# Reshaping a nanobody interface with an ABC transporter subunit

The target is the bacterial amino acid/amide ABC transporter ATP-binding protein 2, HAAT family.

Target sequence: MTQPVLELRRLRAGYGHRRILNDISLSVEAGEIVALLGRNGAGKSTTLLAIAGFIADVEGEILLDGRPLTGPAHQRARAGTGLVIKGRSLFGSLSVADNLRLCDLAPAALLDIFPELEPRLGVAAGQLSGGEQQMVAVARALLRRPRVVLLDELTFGLSPAMARRVVDAVVSQSRNEGIAVLAVEQHIHIAERIATHAAIVADGEVKLHLRRDELLARAHEVEAIYLGHALDV

Starting nanobody, numbered sequentially along the chain: EVQLVESGGGLVQPGGSLTLSCAASGSTFPLSNAAWYRQAPGKKRELVAGIDRFRRTVYADSVKGRFTISRDNAKNSVYLQMNSLRAEDTAVYYCAVQPVGEGVSYHWGQGTLVTVSS

The predicted pose of the binder on its target:
Amino acid sequence: MTQPVLELRRLRAGYGHRRILNDISLSVEAGEIVALLGRNGAGKSTTLLAIAGFIADVEGEILLDGRPLTGPAHQRARAGTGLVIKGRSLFGSLSVADNLRLCDLAPAALLDIFPELEPRLGVAAGQLSGGEQQMVAVARALLRRPRVVLLDELTFGLSPAMARRVVDAVVSQSRNEGIAVLAVEQHIHIAERIATHAAIVADGEVKLHLRRDELLARAHEVEAIYLGHALDV
Amino acid sequence: EVQLVESGGGLVQPGGSLTLSCAASGSTFPLSNAAWYRQAPGKKRELVAGIDRFRRTVYADSVKGRFTISRDNAKNSVYLQMNSLRAEDTAVYYCAVQPVGEGVSYHWGQGTLVTVSS
């Protein structure tokens, strides 16, 4: 029995007096991709931000490789977290190469994941398509070889072809490098494509855990949770 | 809606120092990338320094070793410490913030003038 790379134990979090997460418990093993599913407002992004160190009001435990993960976001990143936020937060006026250098990455390393970006290394990131920006943002997080990478709606705003390309890169890197992945998604079909397991969240709590091979067969249970209906046995 | 207010500009002698400050509104500043740009008369606006949400920094070659960018997320603020100022540093300095979820788009302050002159 292997120790999980990431473990959340009764995670609670909020902003001031407003509690968003009430009880998030889950684990992610090396090379495993867990999808966190739910409607907007269920606490999915807040879960990622709490792990990454951007939420001050946090209770419960966050463990990285069995050790408490605490402190501010930059210390957690050094300890082994990666984060890809919604919206591909690159420095638009810097070249692709310089965005990678900002993270202490050799620009050529991008080509290990996305060789098609070679002609783009010298281009300002703001001149890239949204799909190319996401490829750079994803590669930036993965190339630092984190213990866990946290993905907030990986395919948001991408064409189906680009979404597939980015998903395939994440899956490949997770399997080949043993990177644990926690991915926030809204749509069950995206989770079925990328994840090994899913945790369905409503009202800041995990309501259901499903394996990949259960997701489509039990989609009505997932949809009921999104609508706030009680689950039937 | 992000609003940015720069301060700290002024007239300084060569070799002197100034600290520029930028206060940002909005609850998502800790997740934002931030930067200082400058524009001298008749020149293009250029990046001076950038700092990301993990406090990683980048500097233009012309200012490396003399300028330091920093941020204070509790105060929603970004700073530029400018040392060993030269006449060629004379410019309007702009604070820029790239909020989460808006891709690579910047919000800009109105600028603060720095004049380095004897």

All structures and changes in binding described here are predictions, not measurements.

## The three binding loops

Q: What follows from swapping the binder's aspartate 52 to isoleucine and arginine 56 to leucine in CDR2?

A: The design ranks far worse than the start. Originally, Asp52 rests against target Phe91 and Leu102, and Arg56 against target Leu102 and Cys103. The variant cannot be placed reliably, so contacts do not explain the drop.

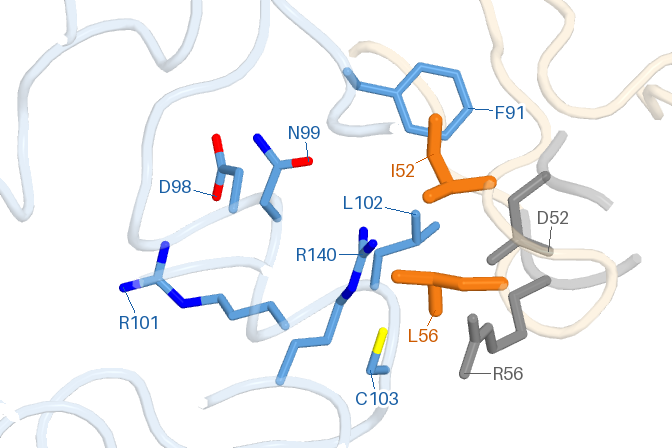
Aspartate 52 to isoleucine and arginine 56 to leucine, overlaid on the earlier pose near target Phe91 and Leu102, with old side chains gray, new ones orange and target residues blue. Each close-up shows one of several predicted models, with close polar atoms joined by dashes; the text goes by what most predictions agree on, which may be fewer bonds.

Q: How about glutamine 98 to histidine with glycine 103 to tyrosine, both in CDR3?

A: Computed binding falls steeply, and the pose becomes uncertain. In the start, Gln98 hydrogen-bonds to the backbone of target Leu90, while Gly103 pairs backbones with target Gly87. Either new ring might disturb this close fit.

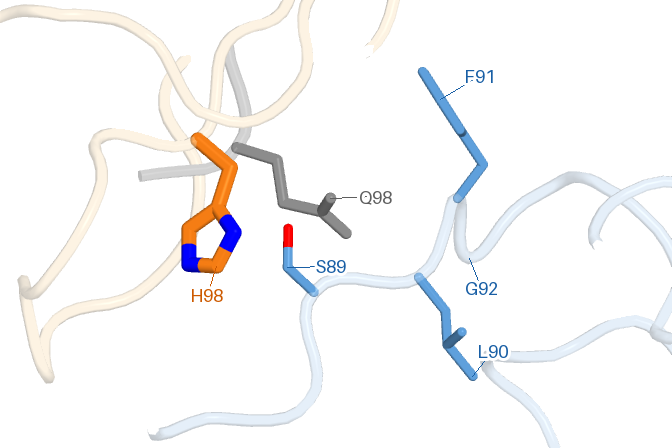
Glutamine 98 to histidine, overlaid on the earlier pose near target Leu90 and Phe91.

Q: What happens with leucine 31 to phenylalanine in CDR1 and threonine 57 to arginine in CDR2?

A: This design ranks much worse, with no dependable pose. Leu31 originally nestles against target Leu49 and Phe54, while Thr57 only grazes target Leu102. Added bulk or charge could be responsible.

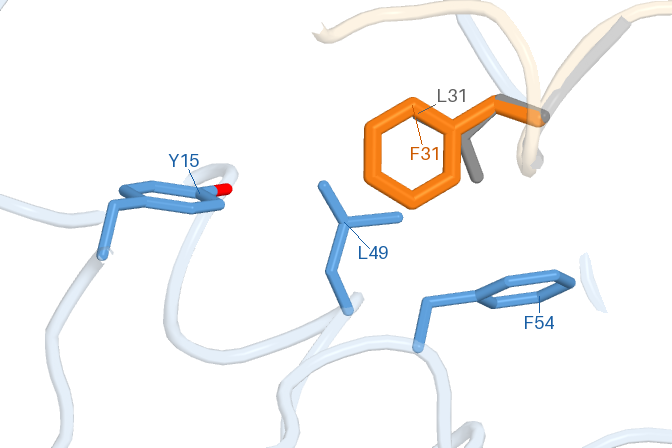
Leucine 31 to phenylalanine beside target Tyr15, Leu49 and Phe54.

Q: How does CDR3 take valine 100 to leucine and valine 104 to phenylalanine?

A: Computed binding goes down. Position 100 still meets target Ile85, and position 104 still meets target Leu90, Gly92, Gly126 and Gln133. The larger side chains find no new partners, and binder Leu31 loses target Leu49, suggesting a disturbed fit elsewhere.

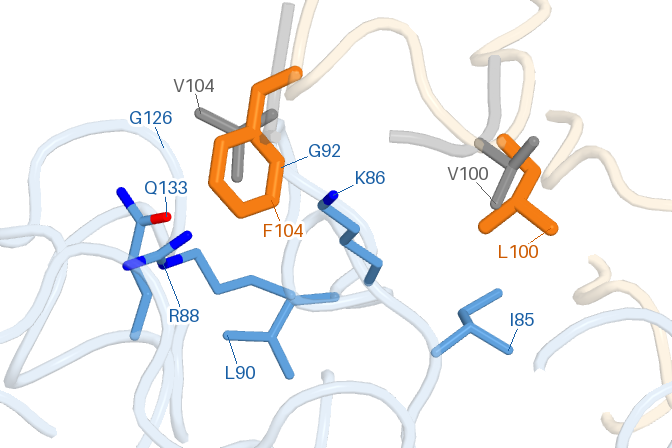
Valine 100 to leucine and valine 104 to phenylalanine near target Ile85, Leu90 and Gln133.

Q: Where does a design with asparagine 33 to proline in CDR1 and glutamine 98 to asparagine rank?

A: It ranks worse. Pro33 touches target Ser89 and Phe91 but lacks asparagine's hydrogen bonds to Ser89. Asn98 makes no lasting contact, perhaps because its shorter side chain cannot reach the backbone of target Leu90.

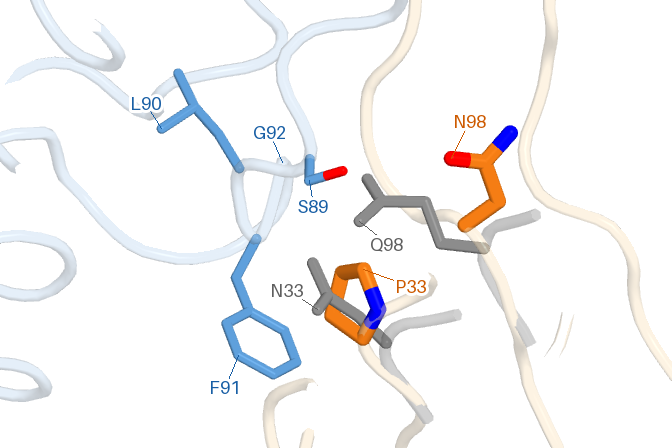
Asparagine 33 to proline and glutamine 98 to asparagine along target Ser89 through Gly92.

Q: What comes of asparagine 33 to aspartate with threonine 57 to aspartate?

A: Computed binding drops sharply, and no trustworthy pose emerges. Both swaps add negative charge. That may be costly at position 33, where the neutral amide lies against target Phe91, but neither swap is tested alone.

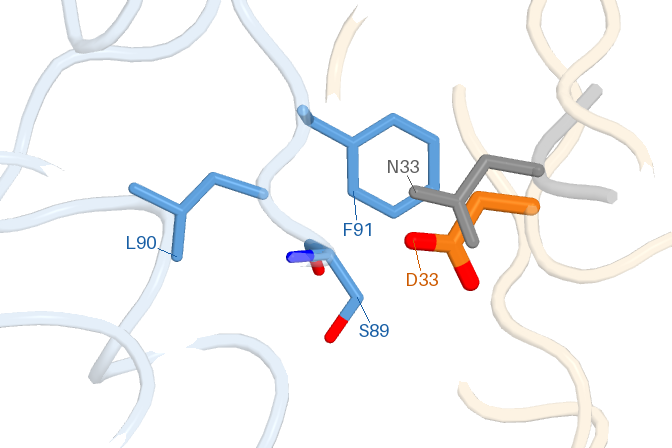
Asparagine 33 to aspartate near target Ser89, Leu90 and Phe91.

## CDR2 and its neighboring loops

Q: What does arginine 53 to methionine in CDR2 do by itself?

A: Computed binding goes up, and this design becomes the current lead. Met53 keeps arginine's packing against target Phe54 and Ile85 but gives up its hydrogen bond to target Ser89. The likely benefit is removing a positive charge near target Arg140. Binder Ala35 and Gln98 also gain contact with target Phe91, while binder Asn33 loses its bonds to Ser89.

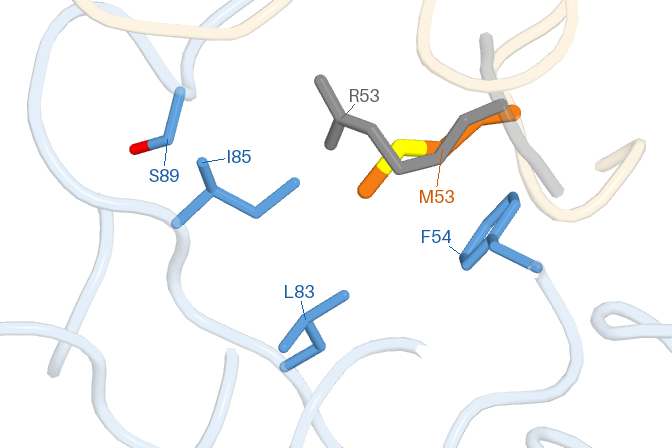
Arginine 53 to methionine among target Phe54, Ile85 and Ser89.

Q: With Met53 carried forward, what about phenylalanine 54 to tryptophan in CDR2 and glycine 101 to tyrosine in CDR3?

A: The ranking is about level, so neither swap is kept. Trp54 retains target Ala73, Ala77 and Leu83 but loses target Phe54. Tyr101 lacks glycine's backbone hydrogen bond with target Arg88. New packing between binder Val104 and target Gly126 may partly compensate.

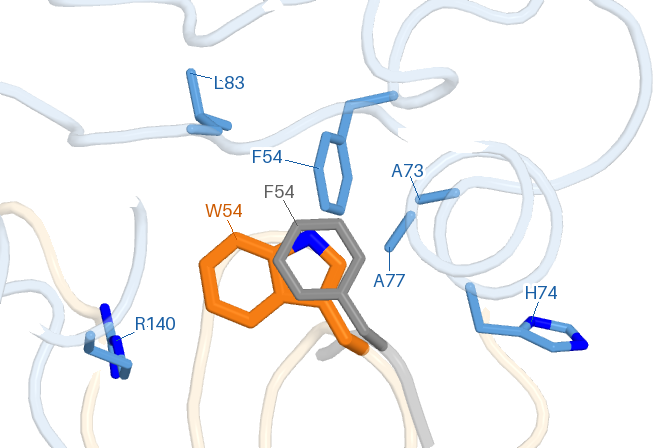
Phenylalanine 54 to tryptophan near target Phe54, Ala73, Ala77 and Leu83.

Q: How do asparagine 33 to arginine and valine 104 to alanine fare?

A: They rank far worse than the current lead, where Asn33 touches target Phe91 and Val104 lies against target Arg88. Arginine may crowd the interface and alanine may sacrifice packing, but the pose is too uncertain to tell.

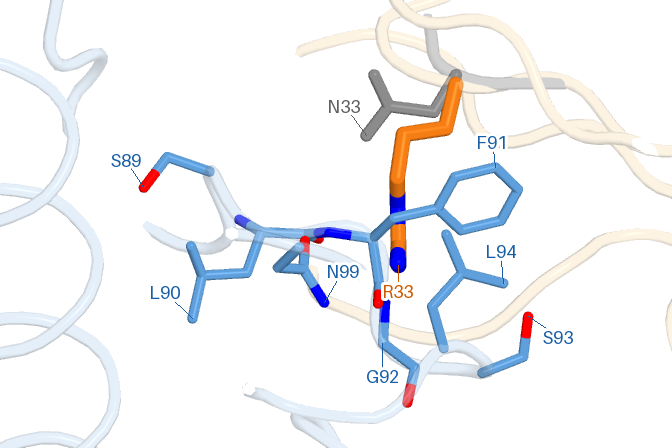
Asparagine 33 to arginine, overlaid on the earlier pose near target Ser89 and Phe91.

Q: What is the effect of leucine 31 to valine with arginine 56 to methionine?

A: Computed binding goes far down, and the nanobody shifts position. The shorter Val31 no longer reaches target Phe54. Met56 keeps target Cys103 but loses Leu102. Removing a positive charge near target Arg144 is evidently not enough to rescue this pair.

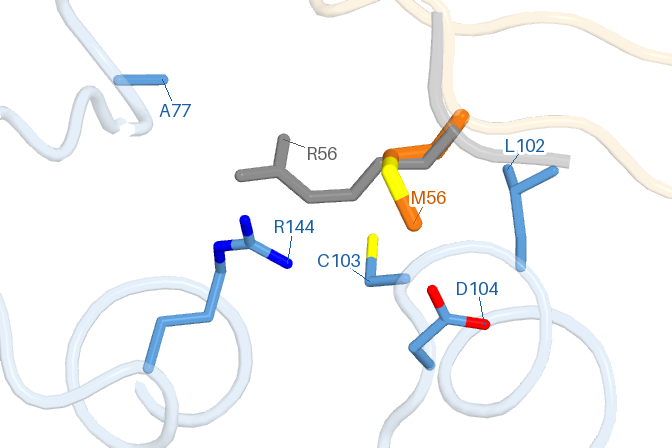
Arginine 56 to methionine near target Leu102, Cys103 and Arg144.

Q: What about alanine 34 to valine in CDR1 with valine 100 to methionine?

A: Computed binding is essentially unchanged, and the current lead stays. Either residue at 34 only brushes target Phe91, while Met100 keeps target Ile85 and loses Ser89. Binder Gly101 moves its backbone bond from target Arg88 to Lys86, one of several trades that seem to cancel.

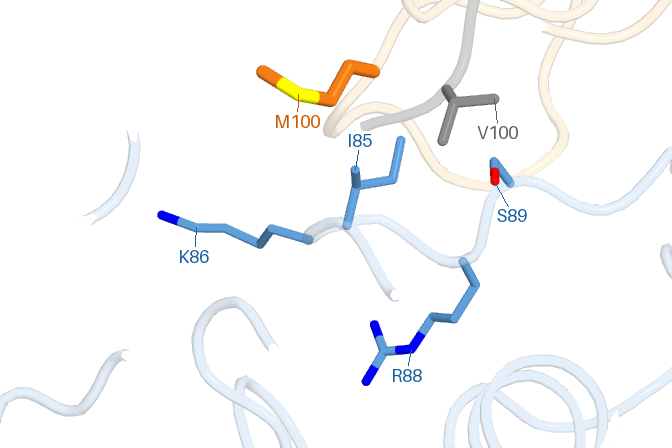
Valine 100 to methionine beside target Ile85, Lys86 and Ser89.

## The target's helices and the Phe91 loop

Q: How does CDR2 respond to arginine 56 to asparagine and valine 58 to isoleucine?

A: The design ranks better, and both swaps join Met53 in the current lead. Asn56 loses target Cys103 but keeps Leu102, and brings no positive charge near target Arg144. Ile58 retains valine's contact with Leu102 and also reaches target Asp98. Reduced repulsion, broader packing or both may explain the gain.

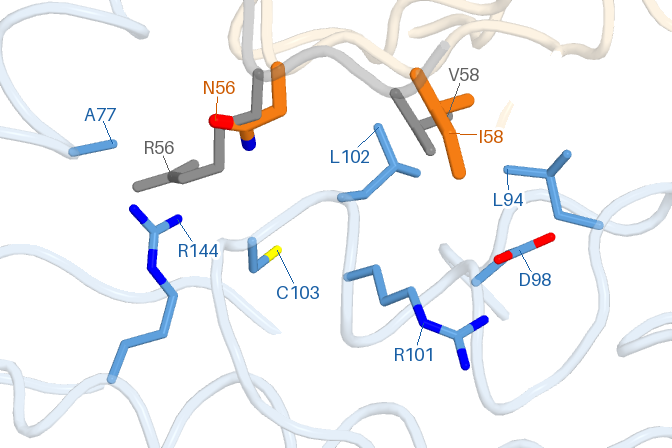
Arginine 56 to asparagine and valine 58 to isoleucine near target Asp98, Leu102 and Arg144.

Q: What results from alanine 34 to leucine with asparagine 56 to tyrosine?

A: Computed binding rises, making this the current lead. Leu34, like alanine, scarcely meets target Phe91. Tyr56 keeps target Leu102 and adds Arg78 and Arg144, whose flat, charged groups suit an aromatic ring. The binder's backbone at 54 and 55 also gains hydrogen bonds to target Arg78. These contacts suggest a role for tyrosine, though the two swaps' effects cannot be separated.

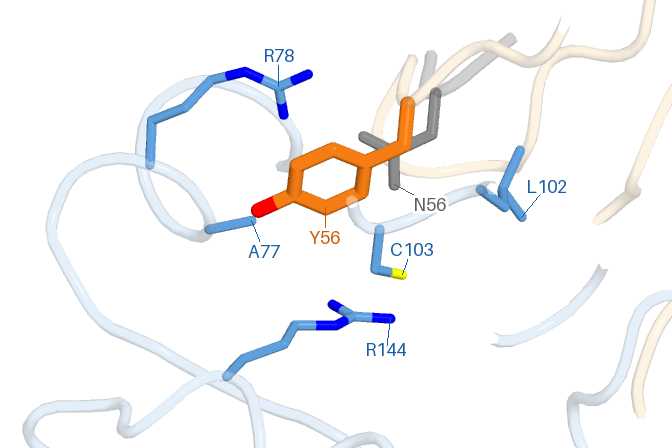
Asparagine 56 to tyrosine among target Arg78, Leu102 and Arg144.

Q: Where do threonine 57 to glutamate and glutamine 98 to glycine leave the design?

A: It ranks far worse. Position 57 remains at the fringe of target Leu102. Gly98 loses glutamine's packing against target Phe91 and its hydrogen bonds to the backbone of target Leu90, Gly92 and Ser93. That loss is a plausible cause, although the added charge may contribute.

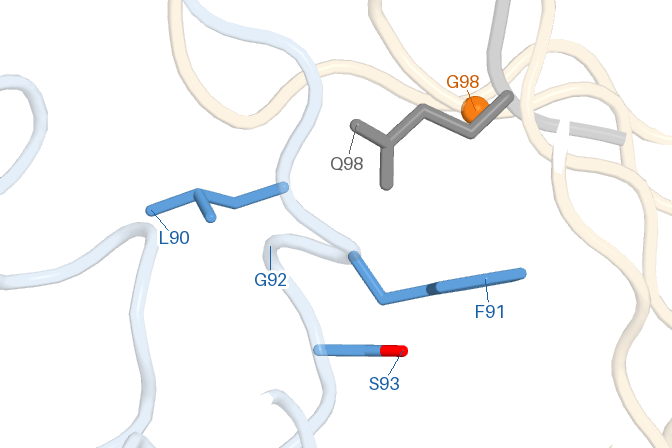
Glutamine 98 to glycine along target Leu90 through Ser93.

Q: What does phenylalanine 54 to tryptophan do alone in the current lead?

A: Computed binding goes down. Trp54 keeps target Ala77, Arg78 and Leu83 but trades target Phe54 and Ala73 for Ser89. The larger ring seems to fit less well here. Its earlier neutral showing came with another swap and a different lead, so the cost may depend on context.

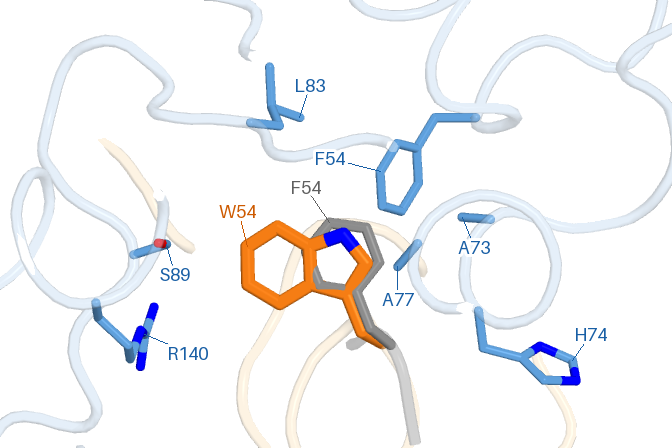
Phenylalanine 54 to tryptophan near target Ala77, Leu83 and Ser89.

## What this target wants from a binder

The best design ranks far better than the start and has a confidently predicted interface. It combines alanine 34 to leucine, arginine 53 to methionine, arginine 56 to tyrosine and valine 58 to isoleucine.

Final sequence: EVQLVESGGGLVQPGGSLTLSCAASGSTFPLSNLAWYRQAPGKKRELVAGIDMFRYTIYADSVKGRFTISRDNAKNSVYLQMNSLRAEDTAVYYCAVQPVGEGVSYHWGQGTLVTVSS

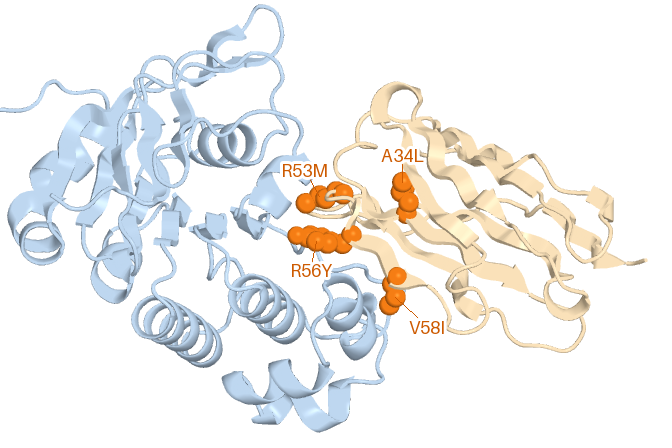
The final complex, with the target pale blue, the binder pale orange and side chains that differ from the start as orange spheres.

In CDR2, the predictions favor uncharged packing: methionine at 53 against target Phe54 and Ile85, phenylalanine at 54 against target Ala73 and Ala77, tyrosine at 56 beside target Arg78 and Arg144, and isoleucine at 58 on target Leu102. Only the preferences at 53 and 54 rest on single swaps.

Along the target loop from Ile85 to Ser93, they favor keeping the binder's neutral amides, Asn33 and Gln98, which hydrogen-bond to the target backbone, together with CDR3's compact valines and glycines. Binder Leu31 also stays, supplying nonpolar contact with target Phe54.

The predictions argue against positive charge facing target Arg140 or Arg144, and against tryptophan at binder position 54. Paired swaps also caution against charge at 33, resizing 31 or shortening 98, and show no gain from extra bulk in CDR3.